# Reading a Nanobody Interface on a GCN5-Related N-Acetyltransferase

The target is a GCN5-related N-acetyltransferase from Candidatus Berkelbacteria, possibly one domain of it.

Target sequence: MMITKPIAKFISKSGKEIEIHLPSLEKVPELLTFVNRLTKEDTFLSLTGDPKTLAEEETWIKNTILNMKASRSFVCWAIYNSKIVGDCSINRGGTRDWHVGKMGLMVDQEFRRDGVGGYLLEYVLSQAKKMDIKIVSLDVFSDNTIAIKLYEKMGFKKYALLPNGLYRQNKYSDAIKMYRQL

Starting nanobody, the first parent sequence: QVQLVESGGGLVQAGDSLRLACAASGITDSIYYMGWFRQAPGKEREYIARINWITGITYYADSVKGRYTISRDNAKNTAYLQMNSLKPEDTANYYCAATERFVIGNSEDDYDYWGQGTQVTVSS

This is the structural model for those sequences.
């Protein structure tokens, strides 16, 4: 089994050493555990429904590695004590919007407000700039005020709102779109 | 250790532009962010802008969005703050700051090194 090396490290607000890694096939079980934990929490993420399987996560990682090689996306993981505690991604548009990247961020509940989300965002924004992405966008639930505040601190601003565009926990929330230029 | 020295302050008229500079010296290759803050008389120090020293990615406070531009010249170890369409409300002592570690970077507590400030006064 190949030992993967971090591409960066940082010290979280609480003093934890967080490693940043590229996706790798040796971490399929860790990704499965992370994703299923977040799905069970019924968070503001788009992850819903039945638990994921090892085969599904293996396929996702294989496709992700191919997309990164083709410069269609960049994905990295925050790792603490050999566990995935965060995932941040950026994915390009098609031919007409190749310069636009759609960002996604997932952080384990235990690591929220500990600097992990902000670091992952900063790292992926840096990579997006190297990829010549000019505009970065993301979607967020209107009542996810903590995430909205973090995104605003990271240079994002709201540009669209779809009233009641999202459903969670027996209630409707507005779907907010945010963007920043690089 | 990093030392920061601001320059370029002065008295200007409303609507004018002004460019501040922050020269860094010492062990400058460890800088992660350079930032600008300001403090008006009787007010708390206010975050204005920051720049990632390696990547050049910039961030701005809402209060100055669209009017101020932060930039860097790594060869001179200098950050700049271009201030346009100045208003009397922009009158303040302007401080440069730096940190050697990742932080969100929009709070004064996030910065390890500070300059002594340069005064900007905007008359009506």
């Amino acid at each position: 089994m190949m030992i993967t090396k971090p591409i960066a490290k940082f010290i979280s607000k609480s003093g934890k050493e967080i490693e940043i890694h590229l996706p790798s096939l040796e971490k399929v079980p860790e990704l499965l555990t992370f994703v299923n934990r977040l799905t069970k929490e019924d968070t503001f993420l788009s992850l819903t429904g039945d638990p994921k399987t090892l085969a599904e996560e293996e396929t996702w990682i294989k496709n992700t590695i191919l997309n990164m090689k083709a410069s269609r996306s960049f994905v990295c993981w925050a790792i603490y004590n050999s566990k995935i505690v965060g995932d941040c991604s950026i994915n390009r548009g098609g031919t007409r919007d190749w310069h636009v990247g759609k960002m996604g961020l997932m952080v384990d509940q235990e690591f929220r407000r500990d600097g992990v989300g902000g670091y992952l965002l900063e790292y992926v924004l840096s990579q997006a700039k190297k990829m010549d992405i000019k505009i970065v966008s993301l979607d967020v639930f209107s009542d996810n005020t903590i995430a909205i505040k973090l995104y605003e601190k990271m240079g994002f601003k709201k540009y669209a709102l779809l009233p009641n565009g999202l459903y969670r926990q027996n209630k409707y929330s507005d779907a907010i779109k945010m963007y920043r230029q690089l | 250790q990093v030392q920061l020295v601001e320059s370029g302050g002065g008295l200007v008229q409303a609507g004018d532009s002004l460019r501040l500079a922050c020269a860094a010296s010492g062990i400058t290759d460890s800088i992660y962010y350079m930032g600008w803050f300001r403090q008006a008389p009787g007010k708390e120090r206010e975050y204005i802008a920051r720049i990632n020293w390696i990547t050049g990615i910039t961030y701005y406070a809402d209060s100055v969005k669209g009017r101020y531009t932060i930039s860097r010249d790594n060869a001179k170890n200098t950050a700049y703050l271009q201030m346009n369409s100045l208003k009397p409300e922009d009158t303040a002592n302007y401080y440069c700051a730096a940190t050697e570690r990742f932080v969100i970077g929009n709070s004064e507590d996030d910065y390890d090194y500070w300059g002594q400030g340069t005064q900007v006064t905007v008359s009506s």

Nothing here is measured in a lab: structures and outcomes alike are computed, with each effect called from a structure prediction model's score for the interface, so whether any design really binds is unknown.

## CDR2 beside E122, L125 and M154

Problem 1. In CDR2, the binder's I57 packs against the target's helix residues L125 and S126. Nearby, Y59 hydrogen-bonds to E122 and rests on M154. The change is I57M/Y59W, which keeps one side chain greasy and the other aromatic. Does the interface tolerate it?

Solution. The pair is predicted to be very harmful, and the parent sequence stays as it is. The model no longer places the binder with confidence, so there are no new contacts to read. One possible reason is that tryptophan is bulkier than tyrosine and lacks its hydroxyl group, but this trial cannot separate the two changes.

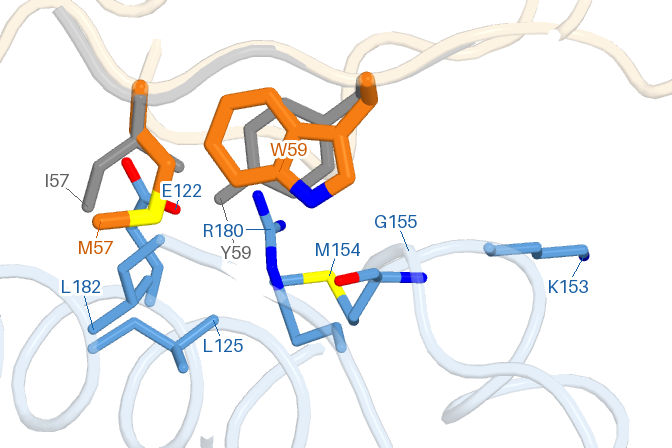
I57M/Y59W laid onto the parent's pose, with the old side chains in gray, the new ones in orange and target residues E122, L125, K153, M154, G155, R180 and L182 in blue. Only one of the repeated predictions is pictured each time, with dashes for its possible hydrogen bonds; the text counts only contacts that most of the models share.

## CDR3 beside K153 and Y119

Problem 2. N106 in CDR3 packs on the target's K153. The change is N106R, which swaps a neutral polar side chain for a long, positively charged one. What does K153 make of its new neighbor?

Solution. N106R is expected to hurt badly and is not kept. No reliable placement of the variant emerges. Like charges repel, so an arginine set beside a lysine probably explains at least part of the loss.

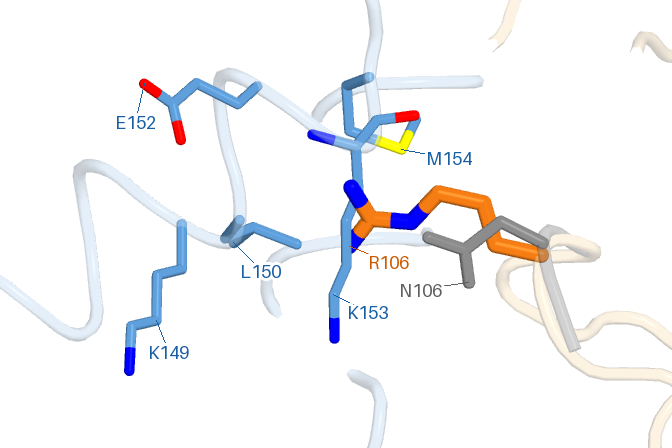
N106R laid onto the parent's pose, near target residues K149, L150, E152, K153 and M154.

Problem 3. F102, also in CDR3, packs on G118, Y119 and E122 of the target. The change is F102M: still greasy, but flexible and without a ring. Is greasiness enough here?

Solution. The variant is predicted to bind far worse, so F102 remains in the parent sequence. Again the model finds no placement it trusts. Methionine keeps the hydrophobic character, which suggests that the aromatic ring itself matters against this surface.

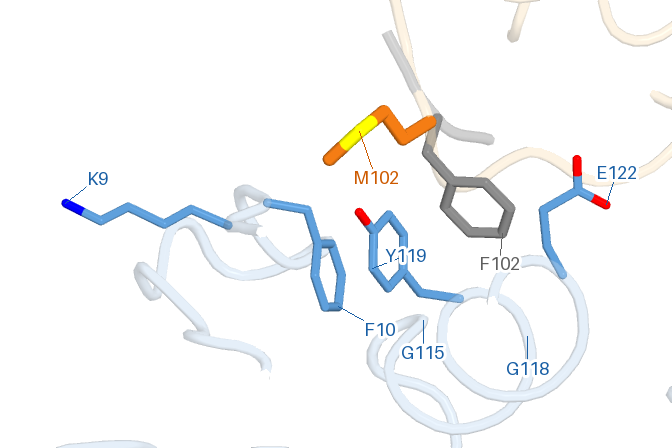
F102M laid onto the parent's pose, near target residues K9, F10, G115, G118, Y119 and E122.

## CDR2 and CDR1 around K129 and E122

Problem 4. G56 in CDR2 has only a marginal contact with the target's K129. The change is G56S, which adds a small polar side chain. Does it find a use?

Solution. G56S is predicted to be harmless, with no real gain or loss, and the parent sequence keeps its glycine. The serine makes the same marginal contact with K129. It is small and uncharged, so it probably offers the lysine little that is new.

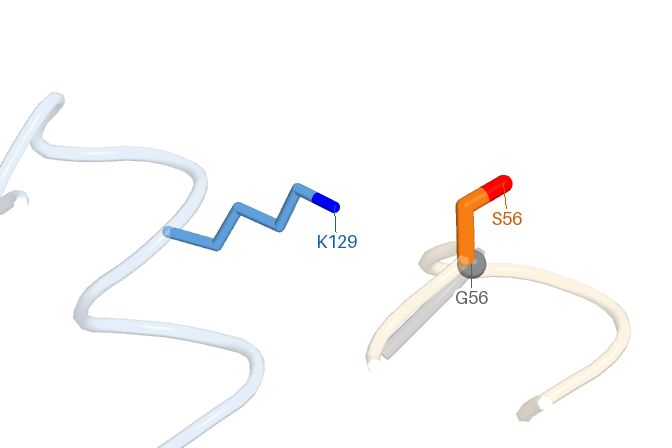
G56S near target residue K129.

Problem 5. In CDR1, Y33 both packs on and hydrogen-bonds to the target's E122, while its neighbor Y32 only grazes Y119 and E122. The change is Y32Q/Y33N. Can two polar amides stand in for two tyrosines?

Solution. The double change is expected to hurt a great deal, and both tyrosines stay. The model loses its confident placement of the binder. Glutamine and asparagine can form hydrogen bonds but have no aromatic ring, so lost packing surface is a likely cause. How the harm divides between the two positions is unknown.

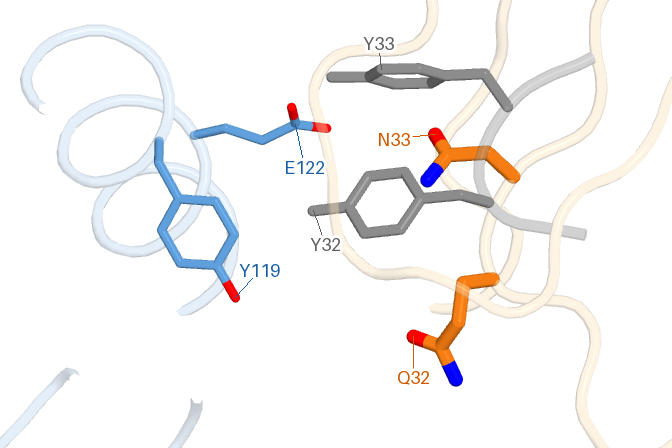
Y32Q/Y33N near target residues Y119 and E122.

Problem 6. Y59 returns, still hydrogen-bonded to E122 and packed on M154. This time the change is Y59K, alone. Lysine's positive charge could suit the acidic E122, but the ring is gone. Which counts for more?

Solution. Y59K is predicted to be very harmful, and the parent sequence is unchanged. No trustworthy pose remains to show where the lysine goes. Lysine lacks the ring and tryptophan lacks the hydroxyl, so the position may need both features of tyrosine.

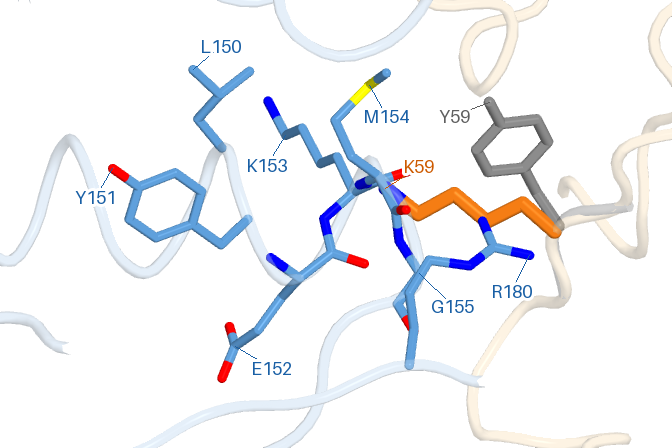
Y59K laid onto the parent's pose, near target residues L150, Y151, E152, K153, M154, G155 and R180.

## CDR2 and CDR3 changed together

Problem 7. N52 in CDR2 hydrogen-bonds to the target's E122. D110 in CDR3 has no steady contact with the target. The change is N52S/D110V: a shorter polar side chain at one position, and a greasy one in place of an acid at the other. What happens to the pair?

Solution. The variant is predicted to bind far worse and is set aside. With no confident pose, the contacts do not explain why. Either change, or the combination, could be responsible.

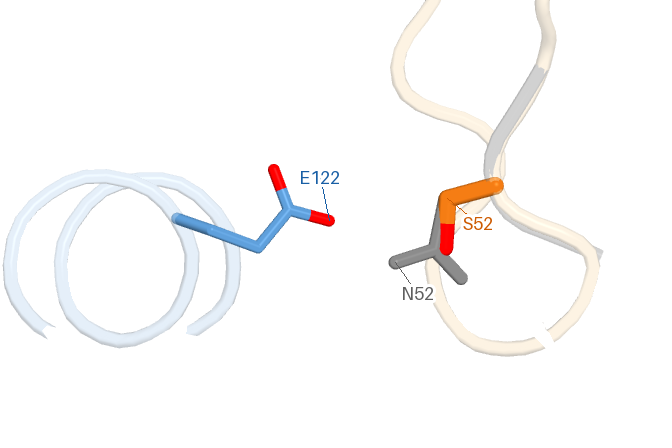
N52S laid onto the parent's pose, near target residue E122.

Problem 8. T55 in CDR2 packs on S126, and its backbone hydrogen-bonds to K129. I104 in CDR3 packs on K153. The change is T55K/I104N. Do a new charge and a new amide suit these spots?

Solution. Together they are expected to hurt badly, and neither is carried forward. The binder's placement becomes uncertain. The T55K lysine would sit close to the target's K129, where like charges repel, while I104N gives up a greasy side chain. The trial does not say which matters more.

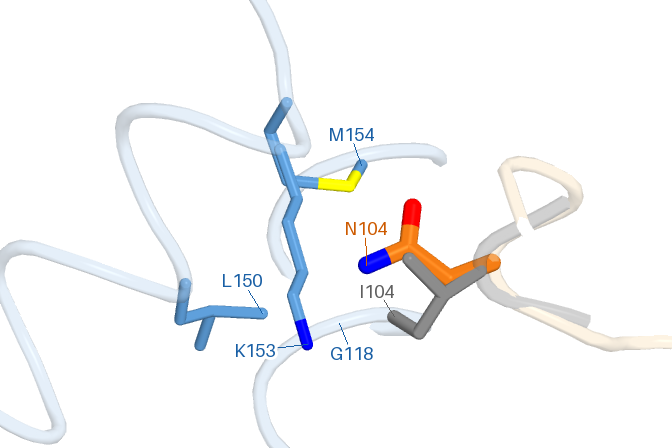
I104N laid onto the parent's pose, near target residues G118, L150, K153 and M154.

Problem 9. F102 still packs on G118, Y119 and E122. The change is F102G, which removes the side chain altogether. How much does the interface rely on it?

Solution. F102G is predicted to be very harmful, so the phenylalanine stays. Once more the model gives no dependable pose. Like methionine, glycine has no ring to offer, and it also leaves the space empty.

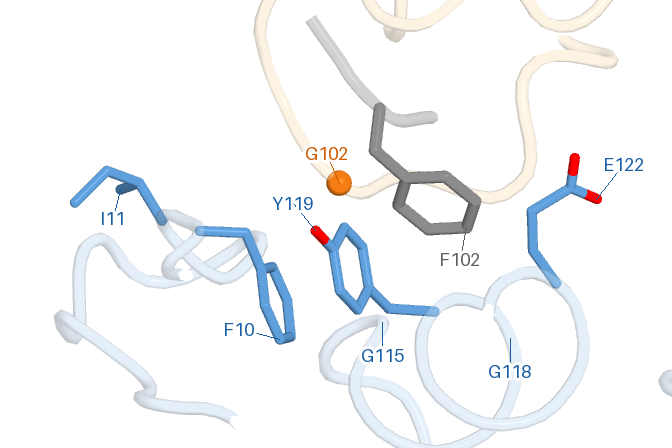
F102G near target residues F10, I11, G115, G118, Y119 and E122.

## CDR2 facing K129, R180 and E122

Problem 10. G56 barely meets K129, and T58 reaches the target's strand residue R180 through a backbone hydrogen bond. The change is G56D/T58D, which puts two acids near two basic residues. Does the added negative charge pay off?

Solution. The pair is predicted to be helpful, and it becomes the new parent sequence. D58 keeps the backbone bond and adds a salt bridge with R180, while D56 gains a backbone hydrogen bond to K129. Elsewhere, Y32 now hydrogen-bonds to E122, though I57 loses its packing on L125 and F102 its packing on E122. Opposite charges attract, which probably favors the pair, but the separate shares are not known.

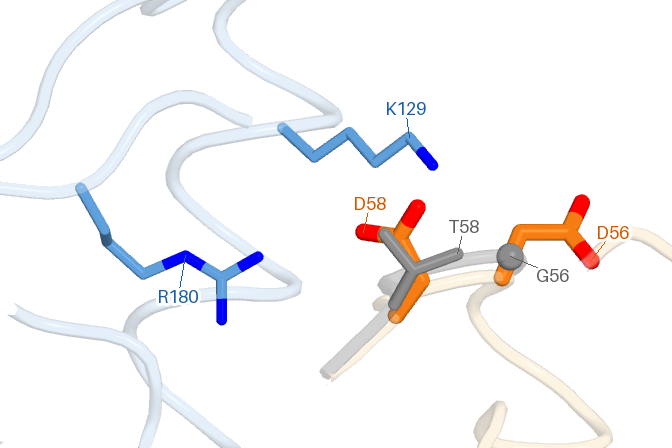
G56D/T58D near target residues K129 and R180.

Problem 11. N52S returns, now alone and on the parent sequence carrying D56 and D58. N52 still hydrogen-bonds to E122. Can the shorter serine do the same job?

Solution. N52S is predicted to bind far better, and it joins the parent sequence. S52 keeps the hydrogen bond to E122. Around it, T55 gains a hydrogen bond to and packing on E122, and Y32 packs there too. In exchange, D56 loses its backbone bond to K129 and I57 its packing on that residue. Perhaps the smaller side chain lets its neighbors crowd closer to E122.

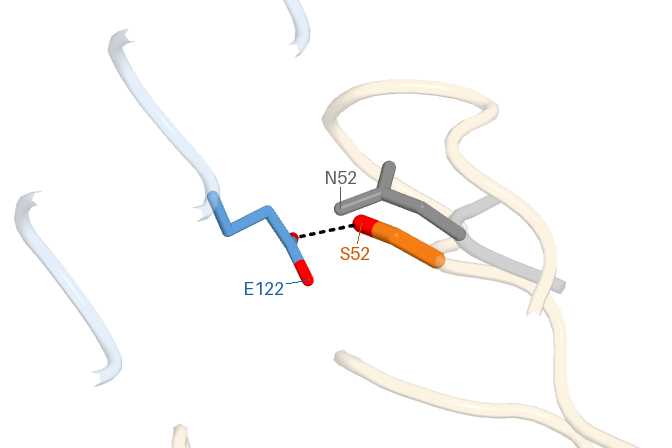
N52S near target residue E122.

## CDR3 at K153

Problem 12. I104 packs on K153. The change is I104N, tried by itself on the improved parent sequence. Is this position sensitive without a partner change?

Solution. It is: I104N is expected to hurt badly, and the isoleucine stays. The confident pose disappears. Asparagine is polar, so it probably cannot replace isoleucine's greasy contact with the carbon chain of K153.

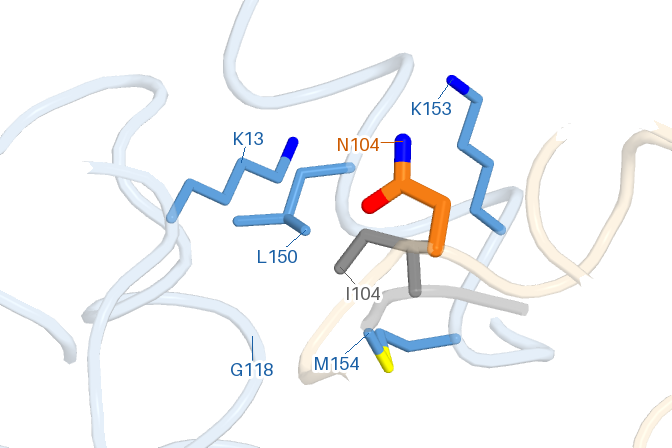
I104N near target residues K13, G118, L150, K153 and M154.

## CDR1 and CDR2 around E122, L125 and R180

Problem 13. Y33 and T55 both hydrogen-bond to and pack on E122, and T55 also packs on S126. The change is Y33A/T55I, which makes both side chains nonpolar. Can packing alone hold this region?

Solution. The variant is predicted to bind far worse, and the parent sequence stands. A33 has no steady contact with the target. I55 still packs on E122 and S126 and gains a backbone hydrogen bond to S126, but its bond to E122 is gone. R50 also loses its hydrogen bond to the backbone of K153. Both new side chains lack the polar group needed to bond with E122, a plausible shared cause.

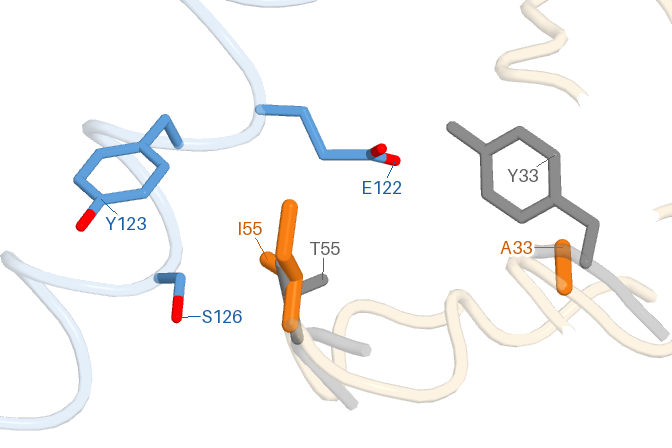
Y33A/T55I near target residues E122, Y123 and S126.

Problem 14. I57 packs on E122, L125 and S126, while D58 holds R180 through a salt bridge and a backbone hydrogen bond. The change is I57Y/D58Y. Can two large aromatic side chains do better?

Solution. The pair is predicted to be very harmful and is dropped. Y57 does find partners, hydrogen-bonding to the backbone of L125 and packing on L125, K129, R180 and L182. Y58, however, has no steady contact, and Y32 leaves E122 for F10 and I11. Tyrosine carries no negative charge to pair with R180, so the lost salt bridge may weigh heavily.

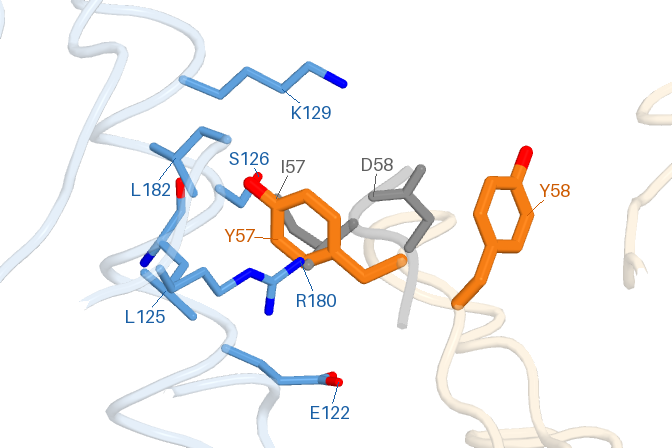
I57Y/D58Y near target residues E122, L125, S126, K129, R180 and L182.

Problem 15. I57 still packs on E122, L125 and S126. The change is I57M, now without a partner. Does one greasy side chain serve as well as another?

Solution. I57M is predicted to be harmless, neither better nor worse in any clear way, and the parent sequence keeps isoleucine. M57 packs on the same three residues, in line with the two side chains' similar hydrophobic character.

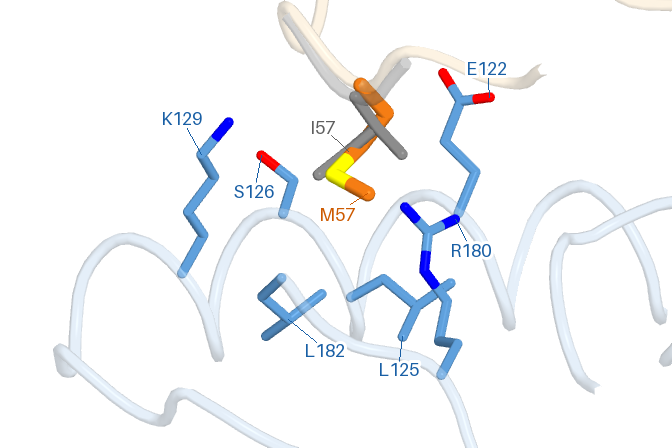
I57M near target residues E122, L125, S126, K129, R180 and L182.

## The best design and what this target wants

The best design is the parent sequence carrying N52S/G56D/T58D, predicted to bind far better than the start, with moderate confidence in its interface.

Best design: QVQLVESGGGLVQAGDSLRLACAASGITDSIYYMGWFRQAPGKEREYIARISWITDIDYYADSVKGRYTISRDNAKNTAYLQMNSLKPEDTANYYCAATERFVIGNSEDDYDYWGQGTQVTVSS

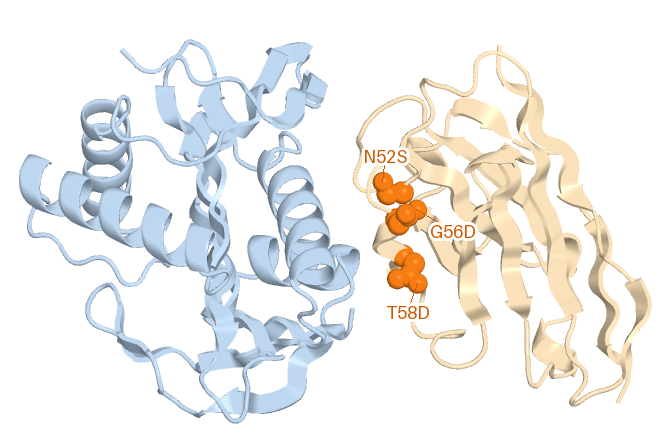
The whole complex of the best design, with the target in pale blue, the binder in pale orange and the side chains that differ from the start as orange spheres.

The predictions favor a binder that gathers around E122. Y32, Y33, S52, T55 and Y59 all hydrogen-bond to it in the best design. Y59 looks hard to replace, since lysine alone fails there and tryptophan fails alongside I57M. Y33 and T55 also appear to matter, though they were changed only in company. At position 52, a small serine is favored once D56 and D58 are present; its earlier failure came with D110V on a different parent sequence.

Near R180, the predictions favor an acid at position 58, where D58 forms a salt bridge. Position 56 seems more forgiving: serine is harmless, and aspartate arrives only with T58D. Position 57 favors a greasy side chain, with isoleucine and methionine about equal.

In CDR3, the predictions favor an aromatic ring at F102, where methionine and glycine both fail, and a greasy side chain at I104. N106 is better left uncharged than made positive beside K153. R50, which hydrogen-bonds to the backbone of K153, is never varied, so its importance remains untested.

What to avoid follows from this: positive charge facing K153, loss of the ring at F102, and polar replacements for I104. Added positive charge near K129 is also suspect, though T55K was tried only together with I104N.